# Mutating a minibinder against a Leptospira metal-sensitive regulator

The target is a metal-sensitive transcriptional regulator from Leptospira.

Target sequence: MELDEIRKQLTHRLHRIKGQLDALEKSLHDKDEDCEKTLILLKASSQALKKFGEAYVQEYLDKCFSEKKSSASIQKNLKKAIKAAFSL

Starting minibinder: MSFEQALDILDDIFEKAGKMTEEQLKFLLSKLISLVINNGGDEPSPEEEEQIQEIKDLIDEYAKENQ

Predicted starting complex, target first:
């Protein structure tokens, strides 16, 4: 498991999300703006962000186990991640 | 899934982690994280409640396999 490969994979997900956000921004300036189409694109962008989050944490877990980090360390960091996900 | 439910399940997994294989532990953590990301803060559907109960049952099952 290489850090550079993990970073490249996550970066590719972010590049696709940036493209979706660019398309969403363009819809705001489209004279033929279509609410349904825009909301479908918004939903797709939100789902892509959730998939990025899943990939990020799953790669984090794989790294922790390959580096043999302690159970207490993993539990502490996952509690922080869960709290961050709910703190808003 | 509620915030308190997510933390309670995480604590239960790690309380019993010494009785699990690394693969079993990683599988449970991955399932919990997917539920948090996809359903965190939402009112539980019947499907979500079943998935939550499945995780709880697997925790107990994996802990028993190593007794």
């Amino acid at each position: 498991m290489e850090l550079d490969e993990i970073r490249k994979q996550l970066t590719h997900r972010l590049h696709r999300i940036k493209g979706q956000l660019d398309a969403l921004e363009k819809s705001l300036h489209d004279k033929d703006e279509d609410c349904e189409k825009t909301l479908i694109l918004l939903k797709a962008s939100s789902q892509a962000l959730k998939k990025f989050g899943e990939a990020y944490v799953q790669e984090y877990l794989d790294k922790c186990f390959s580096e043999k980090k302690s159970s207490a360390s993993i539990q502490k960091n996952l509690k922080k991640a869960i709290k961050a996900a709910f703190s808003l | 899934m509620s915030f308190e439910q997510a933390l309670d399940i995480l604590d239960d997994i790690f309380e019993k982690a010494g009785k699990m294989t690394e693969e079993q532990l990683k599988f449970l953590l991955s399932k919990l994280i997917s539920l948090v990301i996809n359903n965190g803060g939402d009112e539980p559907s019947p499907e979500e409640e079943e998935q939550i109960q499945e995780i709880k049952d697997l925790i107990d099952e994996y802990a028993k396999e190593n007794q």

Every structure and binding effect described here is computed rather than measured.

## L10D

The binder's L10, in helix 1, rests against target residues L78, K79 and I82. What happens when it becomes aspartate?

Computed binding drops sharply, so the starting design remains the incumbent, the best design so far. The candidate cannot be placed on the target with confidence. The likely cause is that a short, charged side chain is costly to bury against leucine and isoleucine, even with a lysine nearby.

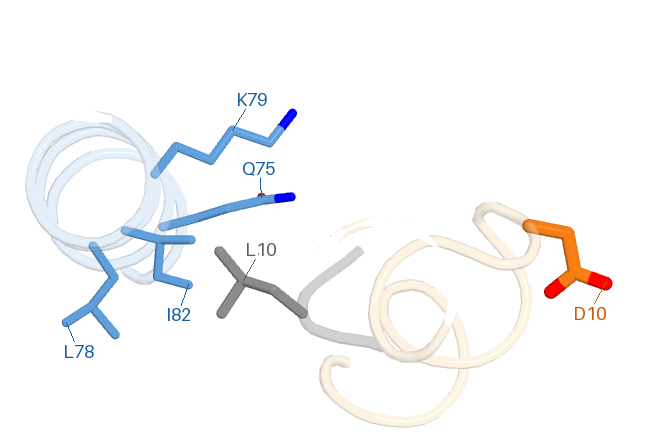
L10D is overlaid on the earlier design's pose, with the old side chain gray, the new one orange, and target residues Q75, L78, K79 and I82 blue. Throughout, dashed lines are the polar contacts of just the one model drawn; the text counts only contacts that most of the models share.

## D11E and L25I

In helix 1, D11 hydrogen-bonds to target Q75 and forms a salt bridge with target K79, while L25 in helix 2 touches target F65. What do glutamate at 11 and isoleucine at 25 change?

The candidate ranks about level, and neither mutation is kept. I25 still meets F65, but E11 loses the salt bridge and only grazes Q75, which the binder's L10 now contacts. The polar links at 11 may contribute little, unless the other changes offset their loss.

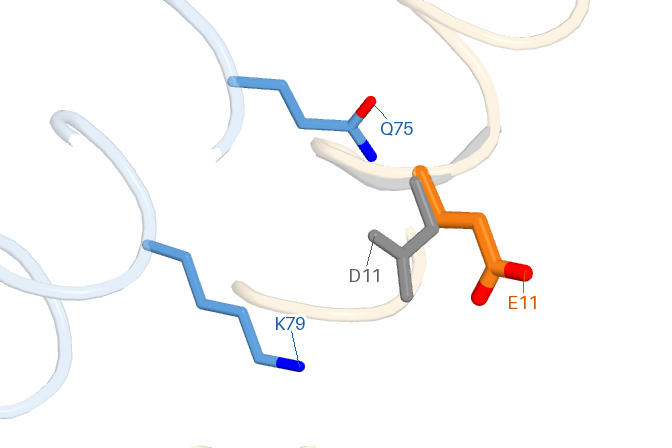
D11E is shown with target residues Q75 and K79.

## F14E

The ring of F14, in binder helix 1, lies against the target's S71, I74, Q75 and L78. How does glutamate fare there?

It ranks worse and is dropped. Of those partners, E14 keeps only Q75. Binder I33 picks up L78, but L7 loses target K79 and D11 loses its hydrogen bond to Q75. A carboxylate is probably poor cover for the nonpolar I74 and L78.

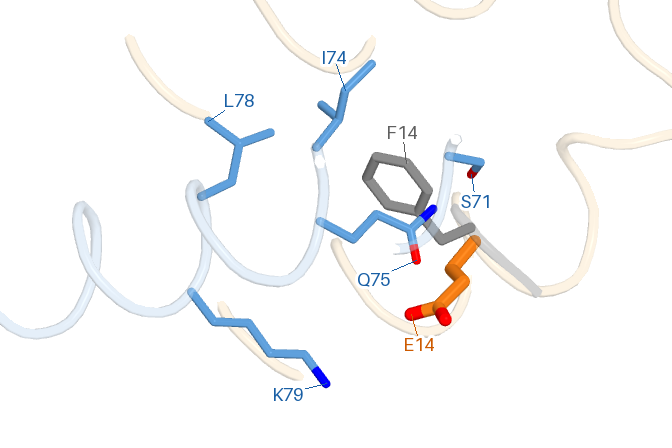
F14E appears beside target S71, I74, Q75, L78 and K79.

## S2Y

S2, in the binder's opening loop, only brushes target F86. Does a tyrosine make a difference?

Predicted binding is essentially unchanged, and the incumbent stays. Y2 also just skims F86, so its ring seems to find little to hold. Elsewhere, binder N38 gains a backbone hydrogen bond with target K50, to no evident benefit.

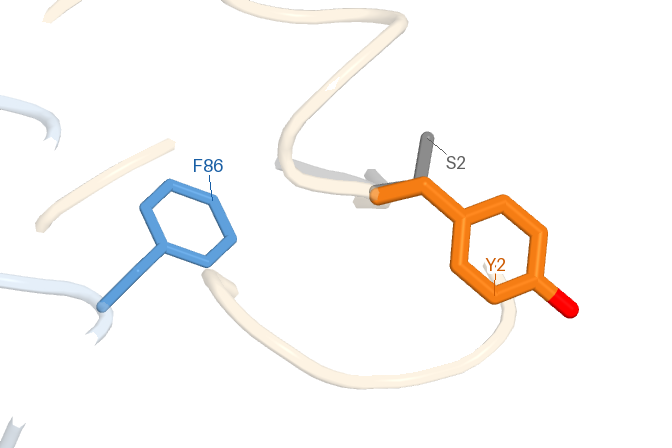
S2Y is drawn with target F86.

## G18S

G18 sits in the loop after binder helix 1 and makes no lasting contact with the target. What does serine do here?

The ranking hardly moves, so glycine stays. S18 does not engage the target either, and the loop appears to tolerate a small side chain.

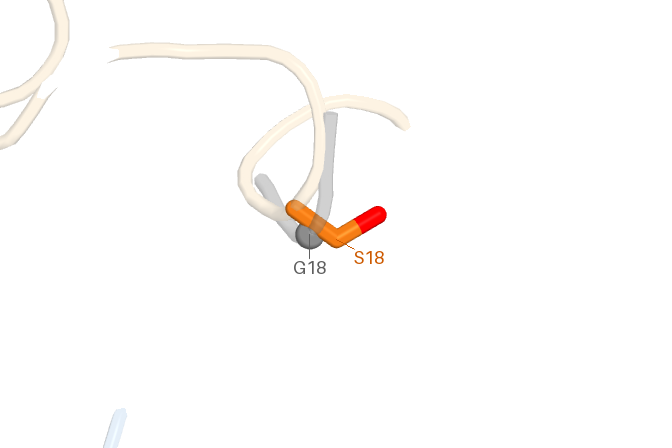
G18S is shown with no target residue near enough to draw.

## M1I and F14E

The binder's first residue, M1, grazes target F86, and F14 covers target S71, I74, Q75 and L78. What if they become isoleucine and glutamate?

The result is a predicted loss, and the pair is discarded. No reliable binding pose emerges. Since F14E also ranks worse alone, it is the likelier cause, and the effect of M1I remains unknown.

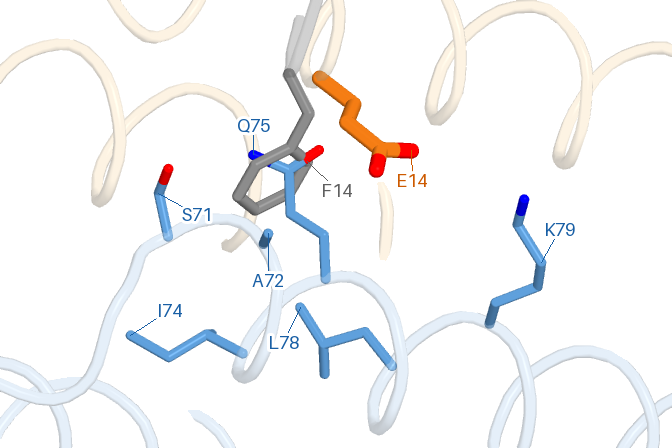
F14E is pictured with target S71, A72, I74, Q75, L78 and K79.

## E22D

E22, early in binder helix 2, leans on target F65. What comes of shortening it to aspartate?

Computed binding goes up, and this candidate becomes the incumbent. D22 touches the same F65, so the contacts do not explain the gain. Aspartate often suits the first turn of a helix, which is one possible reason.

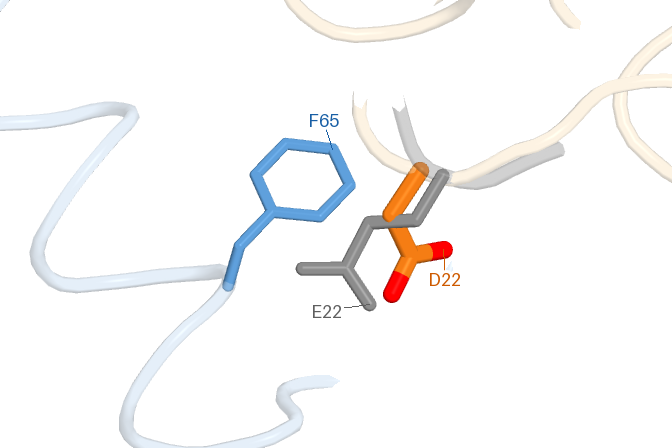
E22D is shown next to target F65.

## F14H

Histidine offers a smaller, more polar ring. How does it compare with the binder's F14 against target S71, I74, Q75 and L78?

The modelled interface deteriorates, and F14 stays. H14 hydrogen-bonds to S71 and touches target A72 and Q75, but leaves I74 and L78. Binder L10 also trades target I82 for Q75. The new hydrogen bond apparently cannot repay the lost hydrophobic contact.

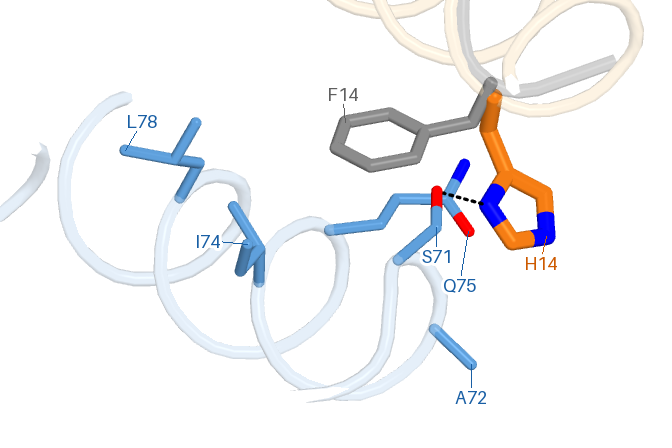
F14H appears with target S71, A72, I74, Q75 and L78.

## N38Y

Late in binder helix 2, N38 hydrogen-bonds to target E54. What does tyrosine bring to this spot?

The candidate ranks about the same and is not adopted. Y38 keeps a hydrogen bond to E54 and also lies against that residue and target K50. Contact with such flexible, charged side chains may be worth little.

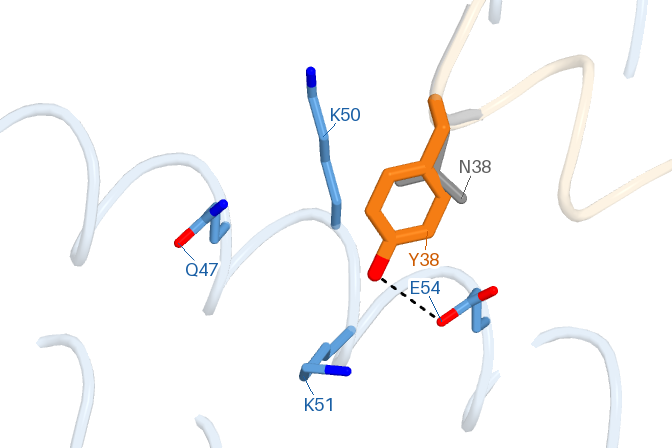
N38Y is drawn among target Q47, K50, K51 and E54.

## F14E in the D22 background

With D22 in place, the binder's F14 still meets target S71, I74, Q75 and L78. How does glutamate at 14 do in this setting?

The predicted loss is large, and the incumbent holds. E14 retains only Q75. Binder L10 loses target I82, D11 its hydrogen bond to Q75, and S34 its contact with target E54, suggesting that the ring helps seat the wider interface.

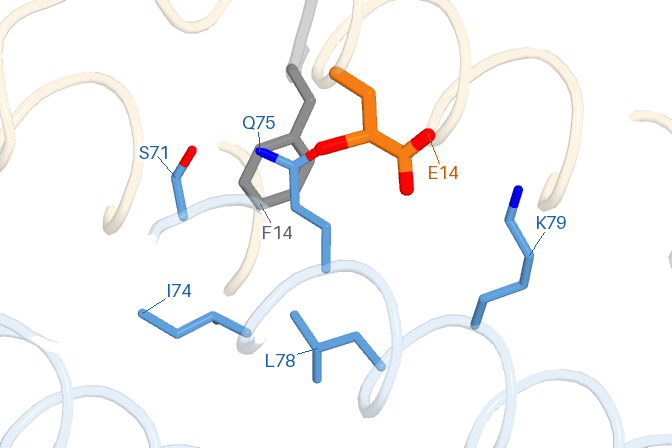
F14E is seen against target S71, I74, Q75, L78 and K79.

## F14H and D22E

Binder F14 contacts target S71, I74, Q75 and L78, and D22 contacts target F65. What follows from pairing histidine at 14 with the original glutamate at 22?

This candidate ranks far worse and is set aside. H14 hydrogen-bonds to S71 and Q75 and touches target A72, but again gives up I74 and L78. E22 stays on F65. The drop exceeds that of F14H alone, consistent with also undoing E22D.

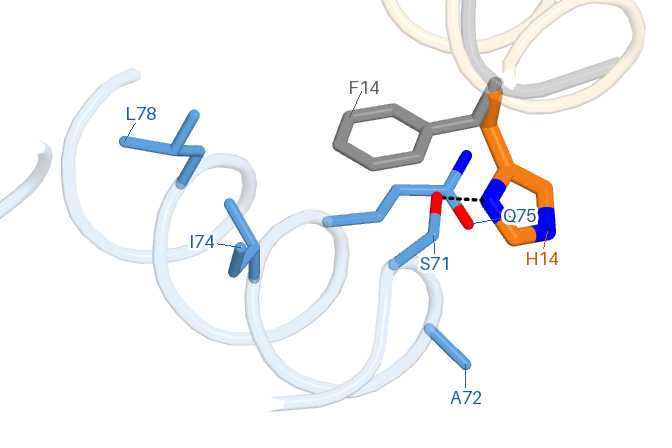
F14H is shown alongside target S71, A72, I74, Q75 and L78.

## L29K

L29, midway along binder helix 2, nestles among target L61, F65 and L78. What is the effect of a lysine?

Predicted binding is greatly reduced, and leucine stays. The candidate has no dependable pose. Lysine's charged tip would probably have to shed water in this hydrophobic patch with no partner to compensate.

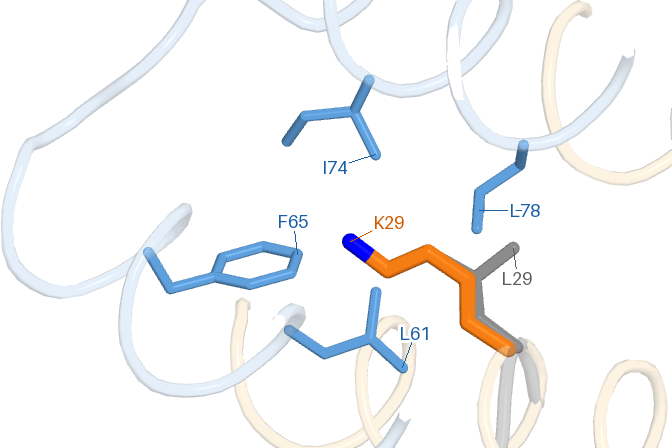
L29K is overlaid on the earlier design's pose, near target L61, F65, I74 and L78.

## L25M and G40A

The binder's L25 touches target F65, while G40, in the loop after helix 2, scarcely reaches target F86. How do methionine at 25 and alanine at 40 perform?

The modelled interface improves, and both mutations pass into the new incumbent. M25 keeps the F65 contact, and A40 now settles against F86. Alanine's methyl group may add nonpolar cover, and flexible methionine may fit F65 more closely, but neither is tested alone.

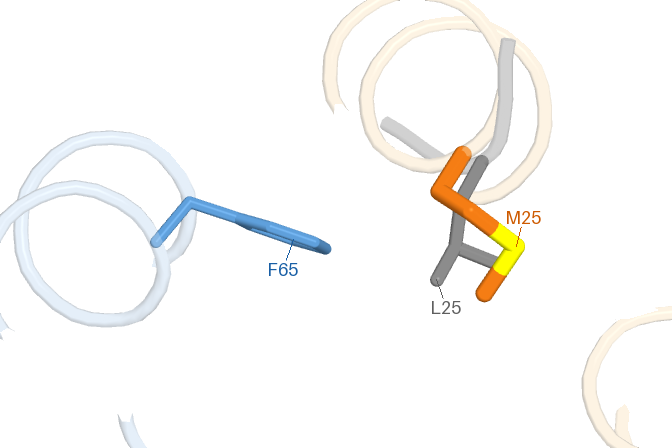
L25M is pictured beside target F65.

## D22N and L29A

In binder helix 2, D22 touches target F65, and L29 sits among target L61, F65 and L78. Where do asparagine at 22 and alanine at 29 leave the design?

Computed binding goes down, so neither is kept. N22 still meets F65, but A29 hardly reaches L61 and L78, while binder K26 and I33 gain contact with L61. An underfilled hydrophobic patch is a plausible cause, though D22N may share the responsibility.

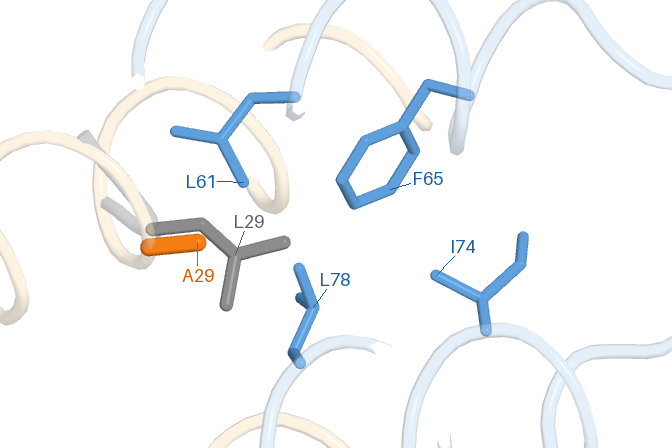
L29A appears with target L61, F65, I74 and L78.

## I37F

I37, late in binder helix 2, contacts target K50, G53 and E54. What happens with phenylalanine in its place?

It brings a predicted gain and joins the incumbent. F37 leaves K50, keeps G53 and E54, and reaches target V57 and A85. Because G53 has no side chain, it probably leaves room for a ring to extend to these nonpolar neighbours.

Other contacts shift too. Binder K26 gains target L61, and binder S30 and I33 engage target Q58. Meanwhile I33 loses target I82, and binder S34 and N38 lose, respectively, packing and a hydrogen bond with E54.

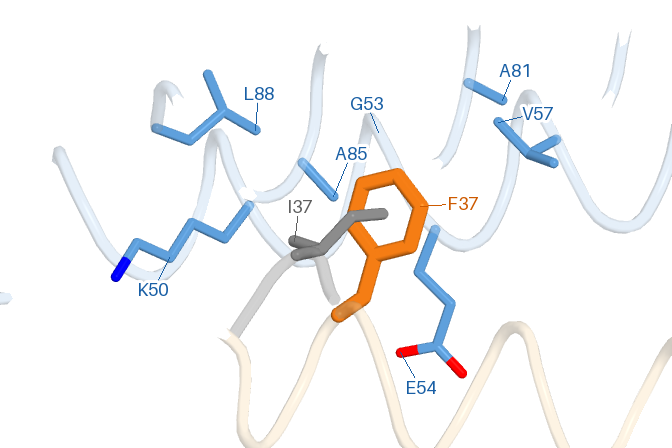
I37F is drawn with target K50, G53, E54, V57, A81, A85 and L88.

## D11Q

The binder's D11 still has its hydrogen bond to target Q75 and salt bridge to target K79. How does neutral glutamine compare?

Predicted binding holds about steady, and D11 is retained. Q11 loses both links and only brushes Q75, while binder I33 gains target L78. As with glutamate here, the loss seems cheap, perhaps because water can satisfy these polar groups instead.

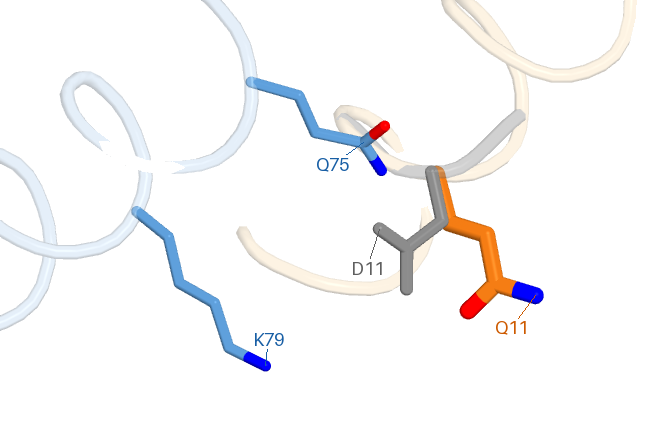
D11Q is shown near target Q75 and K79.

## The design with E22D, L25M, I37F and G40A

The best design overall carries these four mutations. It ranks far better than the start, and its interface is predicted with confidence.

Final sequence: MSFEQALDILDDIFEKAGKMTDEQMKFLLSKLISLVFNNAGDEPSPEEEEQIQEIKDLIDEYAKENQ

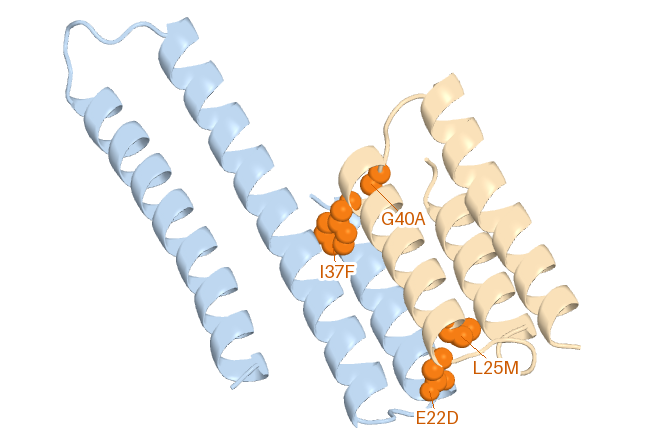
The final complex shows the target in pale blue and the binder in pale orange, with side chains that differ from the start as orange spheres.

## What this target wants from a binder

The predictions favor a hydrophobic core built on binder L10, F14 and L29, facing the target surface around L61, F65, I74, L78 and I82. Leucine suits 10 and 29, and 14 prefers phenylalanine to either polar replacement tried. Binder F3, A6 and V36 cover target F86, though their importance is untested.

Around that core, the predictions favor an aromatic ring at 37 over target G53, and aspartate rather than glutamate at 22. Methionine at 25 and alanine at 40, against target F65 and F86, are supported as a pair. Binder positions 2, 11, 18 and 38 appear tolerant of the substitutions tried.

The changes to avoid, by these predictions, are charged residues at 10, 14 or 29, histidine at 14, and probably a small side chain at 29. Above all, the modelled interface suffers when nonpolar contact in the core is given up, even in exchange for new hydrogen bonds.